# Fitting a minibinder to the helices of spore coat protein I

A helical surface that mixes aromatic and aliphatic side chains with charged and polar ones poses a chemical problem: a partner must shield the oily groups from water without stranding the polar ones. Our site, on spore coat protein I from Clostridium botulinum CFSAN001627, is such a surface, and our partner is an 88-residue minibinder. Every structure here is predicted, and every verdict on binding is calculated from those structures rather than measured.

Target sequence: MDNNDIWVIDFDKCKYDYCALDISYCLRRLLRRDGTKWNVELTINFLNQYEKYNTLTIDDYKYILSYLAFPQKYWKISRDYYANISKCNKKAFMSLIEKAVVQHEDQLTFARKFTEYIEFKFGVKL

Starting binder: EEKVLLTISVKDKSGKTKLIKLRITESAAERIIRRLRRAGSKFQAEIFEDEDDDDFEIFLFPDGNNVLVMIYDEKTNEIYSLSLNLNQ

Co-folded model of the target and the binder:
């Protein structure tokens, strides 16, 4: 499957409650690319461009942060461990988790920096 | 379905025209072209059968009666945006 397929968003079925989800989906696609390395400035630029046309609230920003910080690789490893529990031991499982944490170091750095940006933008402390 | 090449012309912040090419299905290209034509945009959409250029990603967001077009340039990591009015 080619990653160059166009994003097609169904405008007729789009609901207001899902705007932050659509944004999060697009950002995760960009941030997971090898060339971006979870660059927080890319996320800020994307949101600044979007906000030229639509206002985003602090709740929208909190949603986007939560979505992007979610450790999907850890979830997949946990799912696979439970599916094969009779063949795995705790030491092997912890090794897989540690590798996933190391591989997502950029994602953790992104989450910290994006949190700081939101705090600065809205004048709050999270 | 057979894929075609959609070409979108945008101006960067220095006023220089960039061409953005996207390989998509004909049905997706027709939807984009129809919306661009209804908007009366400076964008020109062209369909090419033999060219493959995957340096851009294009996202379409609803914006009331408009479509917000957001474009990511993979080579420069730049984001471009344009709001198109969907005329009746």
């Amino acid at each position: 499957m080619d990653n160059n397929d166009i994003w097609v968003i169904d405008f007729d079925k789009c609901k207001y409650d899902y705007c932050a989800l659509d944004i999060s989906y697009c950002l995760r696609r960009l941030l997971r690319r090898d060339g971006t390395k979870w660059n927080v400035e890319l996320t800020i630029n994307f949101l600044n461009q979007y906000e030229k046309y639509n206002t985003l609230t602090i709740d929208d920003y909190k949603y986007i942060l939560s979505y992007l910080a979610f450790p999907q690789k850890y979830w997949k490893i946990s799912r696979d461990y439970y599916a094969n529990i009779s063949k795995c031991n705790k030491k092997a499982f912890m090794s897989l988790i540690e590798k996933a944490v190391v591989q997502h170091e950029d994602q953790l750095t992104f989450a910290r920096k994006f949190t700081e940006y939101i705090e600065f933008k809205f004048g709050v402390k999270l | 379905e057979e894929k075609v090449l959609l070409t979108i012309s945008v101006k960067d912040k220095s006023g220089k025209t960039k061409l953005i090419k996207l390989r998509i299905t004909e049905s997706a290209a027709e939807r984009i072209i129809r919306r661009l034509r209804r908007a009366g945009s400076k964008f020109q959409a062209e369909i090419f059968e033999d060219e493959d250029d995957d340096d851009f990603e294009i996202f379409l967001f609803p914006d009331g009666n408009n479509v917000l077009v957001m474009i990511y340039d993979e080579k420069t990591n730049e984001i471009y945006s344009l709001s198109l009015n969907l005329n009746q």

The binder presents a beta sheet to the target. Its F59 and F61 on strand 4, L68, M70 and Y72 on strand 5, and I79 on strand 6 cover a patch that includes the target's C26, L30, L42, F46 and Y50. Binder E57 and E74 form salt bridges with the target's arginines.

Mutations always refer to the binder. Each trial is made from, and compared with, the working design, meaning the best one so far.

## The middle of the sheet and its adjoining loops

What happens if we combine I58T, F61Y, L68M and E74K? The variant ranks far lower, and no reliable pose emerges. Binder F61 normally lies against the target's D22, I23, C26, F46 and Y50, where an added hydroxyl may be hard to accommodate. L68 rests on target Y50 and Y53, while I58 has no steady contact. E74K puts a positive charge where a glutamate pairs with target R33, so repulsion is another suspect.

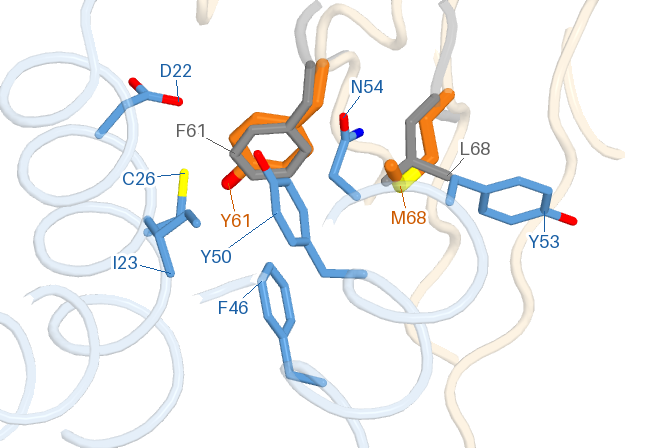
F61Y and L68M near target D22, C26, F46, Y50 and Y53, with old side chains gray, new ones orange and target residues blue. The close-ups each come from a single predicted structure, whose polar contacts are dashed; the discussion ignores those that don't recur across predictions.

How do L22V, P62G, M70L and D73E fare? Together they are expected to help, and they enter the working design. Leucine 70 covers the same target residues as methionine, F46, Q49 and Y50, with a less flexible side chain. Glycine 62 gives up the proline's hold on target F11 and C14, and binder positions 22 and 73 stay off the interface. As the pose shifts, binder V67 leaves target F11, but strand 3 engages: I47 meets target Y25 and R29, and E49 forms a salt bridge with R29. That new edge may explain the gain.

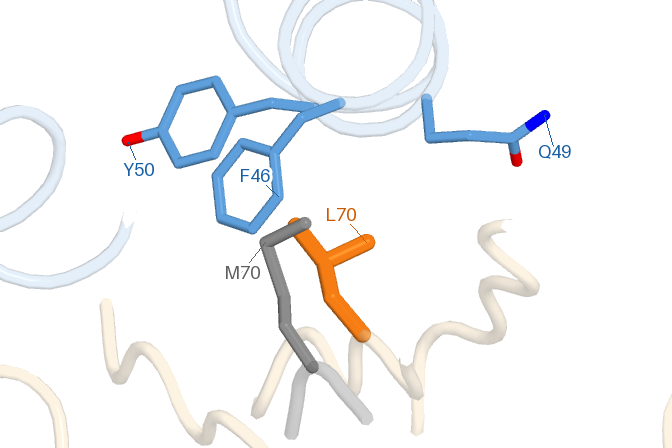
M70L beside target F46, Q49 and Y50.

What about A45L on strand 3, with D63L in the loop after strand 4? Predicted affinity is higher, and both are carried forward. Binder position 45 loses its contact with target D22, while the new L63 reaches target N54. The binder also moves, letting its S81 hydrogen-bond to target Y53. These added contacts may help, though neither mutation can take the credit alone.

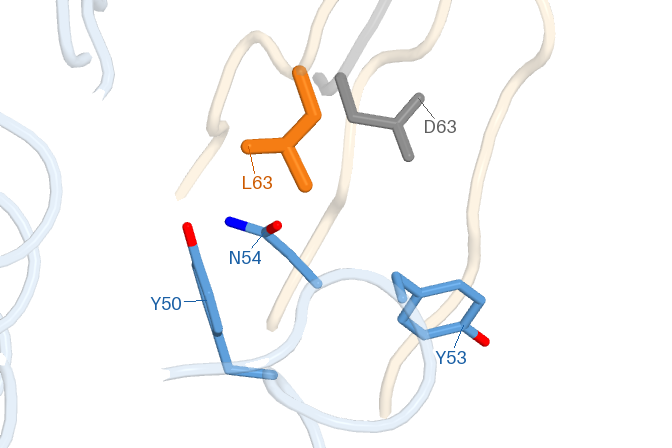
D63L near target Y50, Y53 and N54.

Suppose we make F59L, L68Q, E74V and Y80T? The calculation strongly disfavors the set and cannot place the binder with confidence. Binder F59 covers target W7, C26, L30 and F46, and leucine offers less surface to do so. Glutamine 68 brings a polar amide to a spot against target Y50 and Y53, and valine 74 cannot pair with target R33. Any of these seems a likelier cause than changing Y80, which only grazes target Q49.

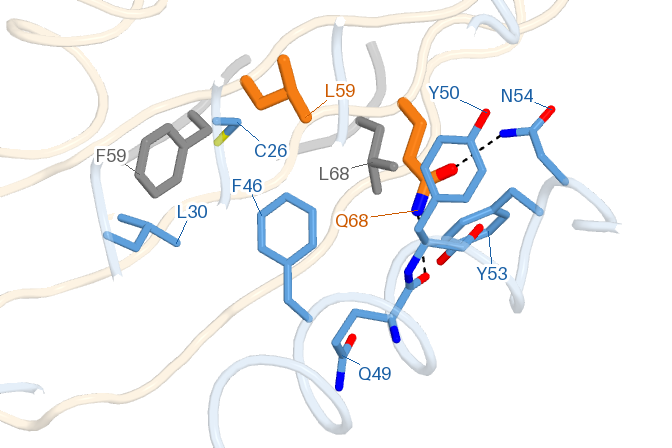
F59L and L68Q with target C26, L30, F46, Y50 and Y53.

Where do K3I, R35A, F61D and S81T take us? They rank much lower, with no dependable pose. Aspartate 61 replaces a large ring with a small negative group close to the target's own D22, probably a costly exchange. R35A also removes the helix side chain that touches target F11, and S81T alters a hydrogen-bonding partner of target Q49 and Y53. Binder K3 has no steady contact to lose.

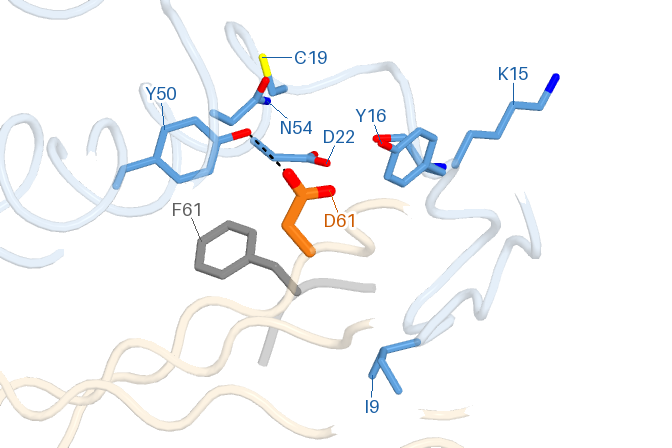
F61D with target C19, D22 and Y50 among the surrounding residues.

And if the mutations are R35Y, F61V and I79H? This set is expected to hurt badly, and its placement is uncertain. Valine 61 is hydrophobic but probably too short to do the ring's job. Histidine brings polar nitrogens to position 79, where isoleucine fits against target L42, N45, F46 and Q49. Binder R35, the contact with target F11, changes too, so the blame cannot be assigned.

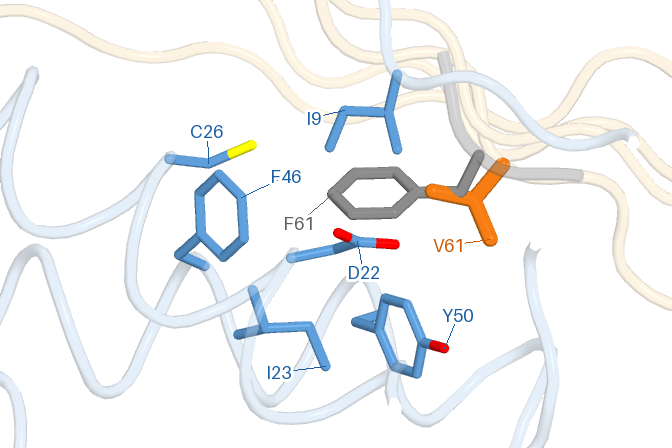
F61V, with the variant laid onto the earlier design's pose, near target D22, I23, C26, F46 and Y50.

What follows from L6M, L68Y, L70G and S83A? The complex is predicted to be greatly destabilized, and no convincing arrangement appears. Glycine 70 removes the whole side chain covering target F46, Q49 and Y50, and glycine generally weakens a strand. Tyrosine 68 may crowd target Y50 and Y53. Binder S83, against that same Y53, loses its hydroxyl, while L6 lies off the interface.

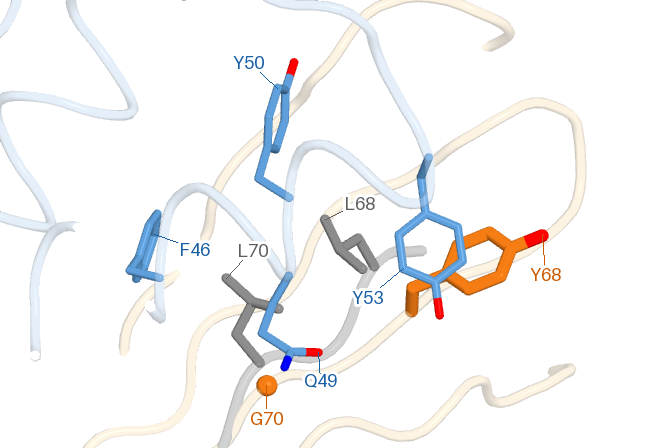
L68Y and L70G facing target F46, Q49, Y50 and Y53.

## Strands 1 and 2 and the target's tyrosines

What does L6M do when paired with R23W? The ranking is essentially unchanged, and the working design stays. These binder positions, on strands 1 and 2, make no steady target contact before or after, so the tryptophan's large surface goes unused. This also suggests that L6M is not behind the previous trial's loss.

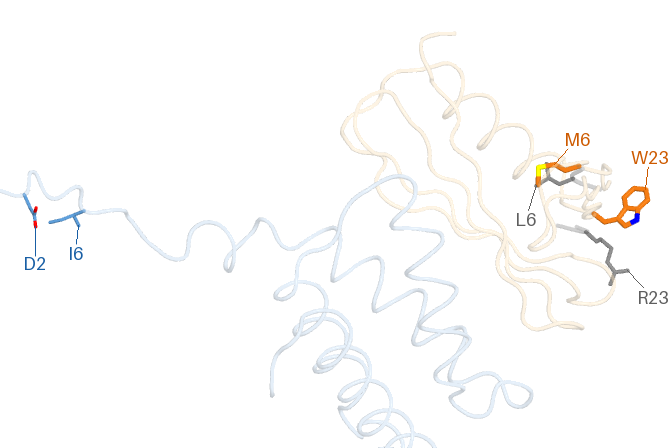
R23W and L6M, shown with target D2 and I6.

What if I58V and S83L accompany two reversions, G62P and L70M? Predicted affinity stays about level, and none is kept. Methionine 70 covers target F46, Q49 and Y50 as leucine does, and leucine 83 takes over the serine's contact with target Y53. Binder L63 gains Y53 while S81 loses it. Position 58 lets go of target I6, and proline 62 finds no steady partner. Position 70 seems to accept either hydrophobic side chain, although opposing effects could be cancelling.

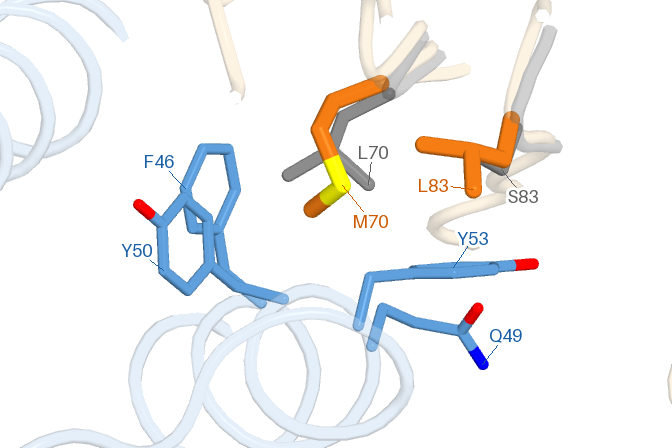
L70M and S83L beside target F46, Q49, Y50 and Y53.

How does F61V behave alongside V67W? The pair ranks far lower. Valine 61 only brushes target D22, C26 and Y50, and loses I23 and F46 altogether. Tryptophan 67 fails to keep the valine's contact with target F11. In the shifted pose, binder L63 reaches target Y53, but L70 leaves Y50. Every replacement of F61 accompanies a large predicted loss, which suggests that this spot suits a plain aromatic ring, though other mutations are always present.

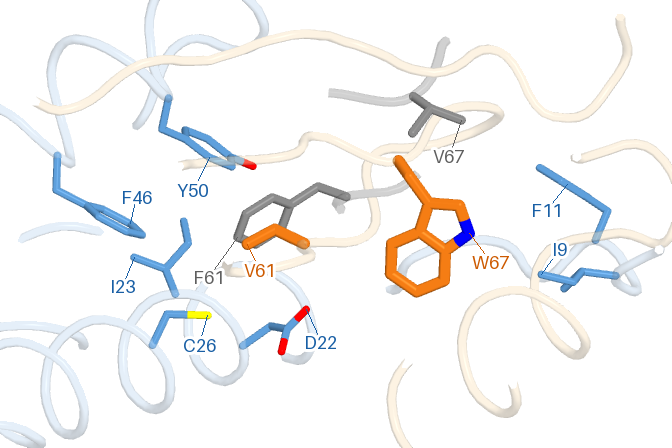
F61V and V67W near target F11, D22, I23, C26, F46 and Y50.

What comes of V4I, L63D and S83L? The calculation favors them, and all three join the working design. Restoring aspartate 63 gives up the contact with target N54, leucine 83 lies on target Y53, and binder position 4 remains away from the target. The pose shifts, bringing binder F43 onto target C19. Leucine is a reasonable partner for a tyrosine ring, but S83L also appears in a trial with no net change, so the gain may depend on the combination.

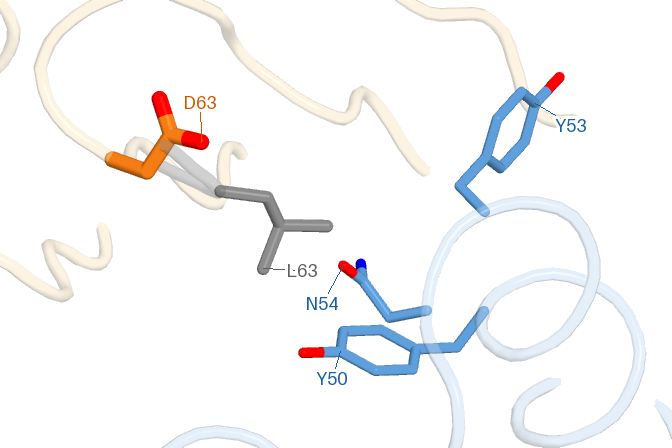
L63D near target Y50, Y53 and N54.

## The edges of the sheet

How does the interface respond to F43Y, L45W, Y72F and I79V? Predicted affinity is lower. Tyrosine 43 loses target C19, and tryptophan 45 loses target D22 and C26, which L45 touches in the current pose. Binder I47 also leaves target Y25. The shorter valine 79 keeps target F46 and Q49 but no longer reaches L42 or N45. Phenylalanine 72 preserves the contacts with target L30, R33 and L42, and binder S81 gains a backbone hydrogen bond with Q49. Thinner packing at both edges probably outweighs that gain.

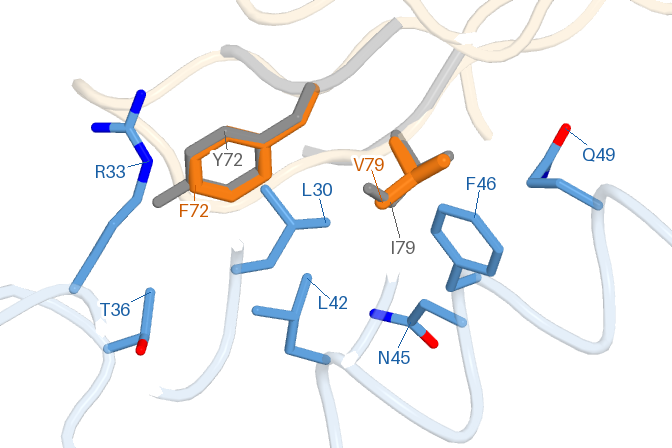
I79V and Y72F with target L30, R33, L42, N45, F46 and Q49.

What happens when D63L returns with L19S and I71V? The variant ranks lower. Leucine 63 regains target N54, but the binder moves and its F43 leaves target C19. Binder positions 19 and 71 have no steady target contact, so their smaller side chains may act through the binder's own fold. Leucine 63 has now appeared in both a gain and a loss, so touching N54 is no guarantee of improvement.

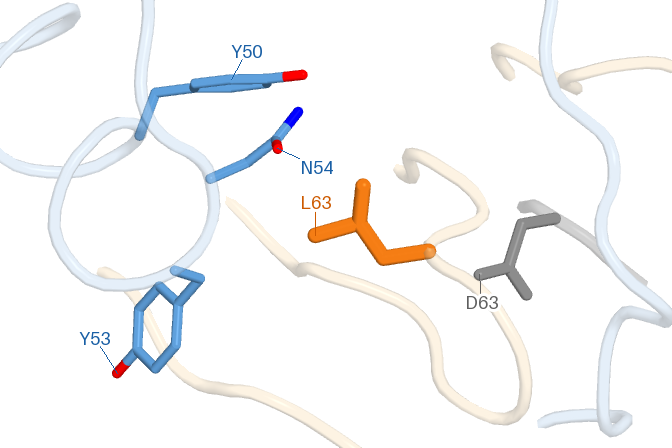
D63L, with the old binder laid onto the new pose, near target Y50, Y53 and N54.

What do F43V, E49F and L82F bring? They are predicted to destabilize the complex severely. Valine 43 loses target C19, phenylalanine 49 trades a glancing contact with target R33 for one with D5, and position 82 still only skims target Y53. Binder R35 finds target F11 in the new pose, but L45 leaves target D22 and C26, and I47 leaves Y25. The loosening of strand 3 is a plausible cause.

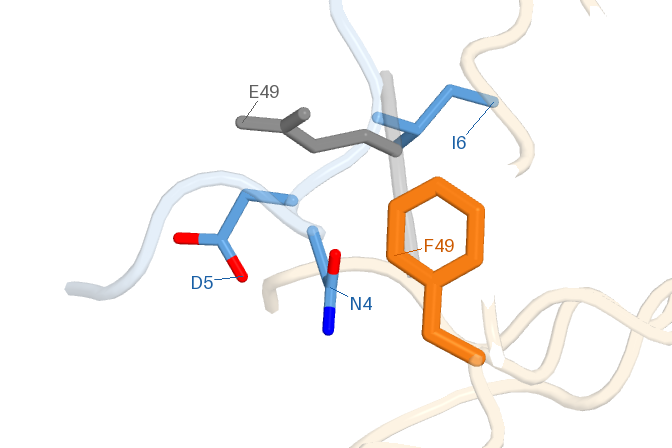
E49F, with the old binder laid onto the new pose, beside target N4, D5 and I6.

What about two lysines on strand 6, Y80K and N85K? The calculation heavily disfavors them. Position 80 grazes target Q49 as before, and position 85 still has no steady partner. Yet the pose shifts, separating binder F43 from target C19 and binder I79 from target N45. The mutated residues' own contacts do not explain this; the added charge or lost ring may disturb how the sheet sits.

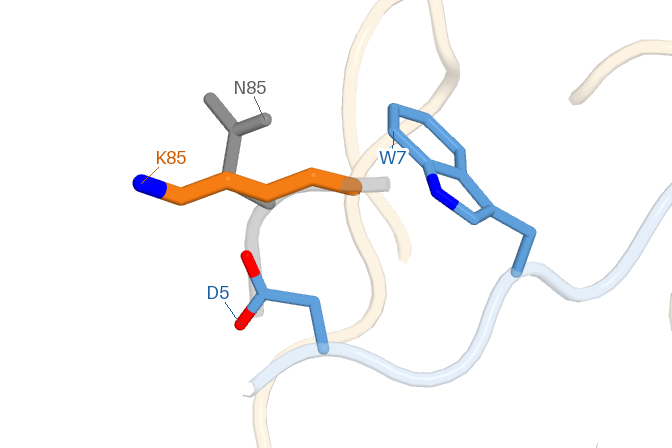
N85K, with the old binder laid onto the new pose, near target D5 and W7.

And N77S with S81T, on the same strand? Predicted affinity is much lower. Threonine 81 keeps both the hydrogen bond and the packing with target Q49. Position 77 trades faint contacts with target G35, T36 and L42 for faint ones with L42 and N45, and binder L70 loses Q49. The extra methyl group might disturb the fit there, but such small changes hardly account for the size of the drop.

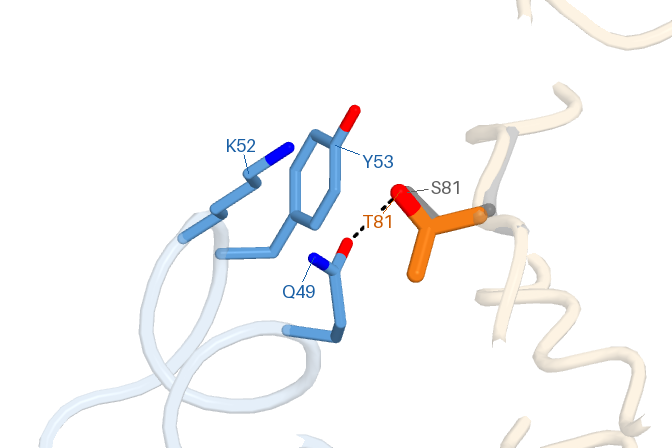
S81T, with the old binder laid onto the new pose, beside target Q49, K52 and Y53.

## What this target wants

The best design carries V4I, L22V, A45L, P62G, M70L, D73E and S83L, with position 63 back at aspartate. It ranks far above the start, and its interface is predicted with confidence.

Final binder: EEKILLTISVKDKSGKTKLIKVRITESAAERIIRRLRRAGSKFQLEIFEDEDDDDFEIFLFGDGNNVLVLIYEEKTNEIYSLLLNLNQ

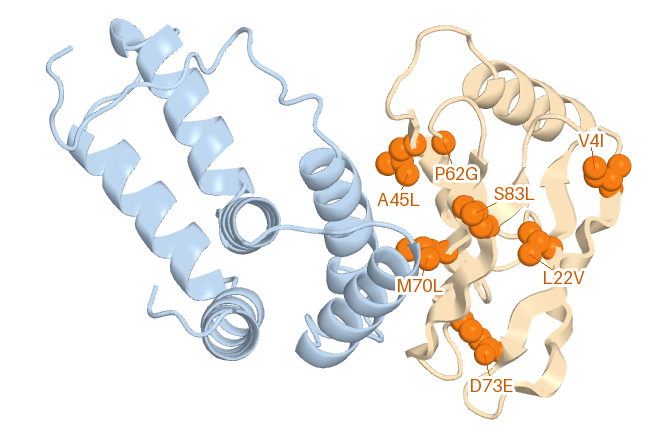
The whole final complex, with the target pale blue, the binder pale orange and side chains that differ from the start as orange spheres.

The predictions favor a continuous hydrophobic face over the target's C26, L30, F46 and Y50. On the binder, that means phenylalanines at 59 and 61, leucine at 68, leucine or perhaps methionine at 70, an aromatic ring at 72, and isoleucine at 79 to reach target L42 and N45. Binder F43, L45 and I47 extend this face toward target C19, D22 and Y25, while L83 covers target Y53.

At the rim, the predictions favor polar partners: binder E57 paired with target R29 and R33, binder E74 with R33, and a small serine at 81 hydrogen-bonding to target Q49. Binder D54 adds a backbone hydrogen bond with R33.

The calculation disfavors sets that shrink the central side chains or make them polar, remove the negative charge at 74, or pull the strand 3 edge away. It also counsels care on strand 6, where even modest changes accompany large predicted losses. Because every trial combines mutations, these preferences are patterns across designs and remain inferences for any single residue.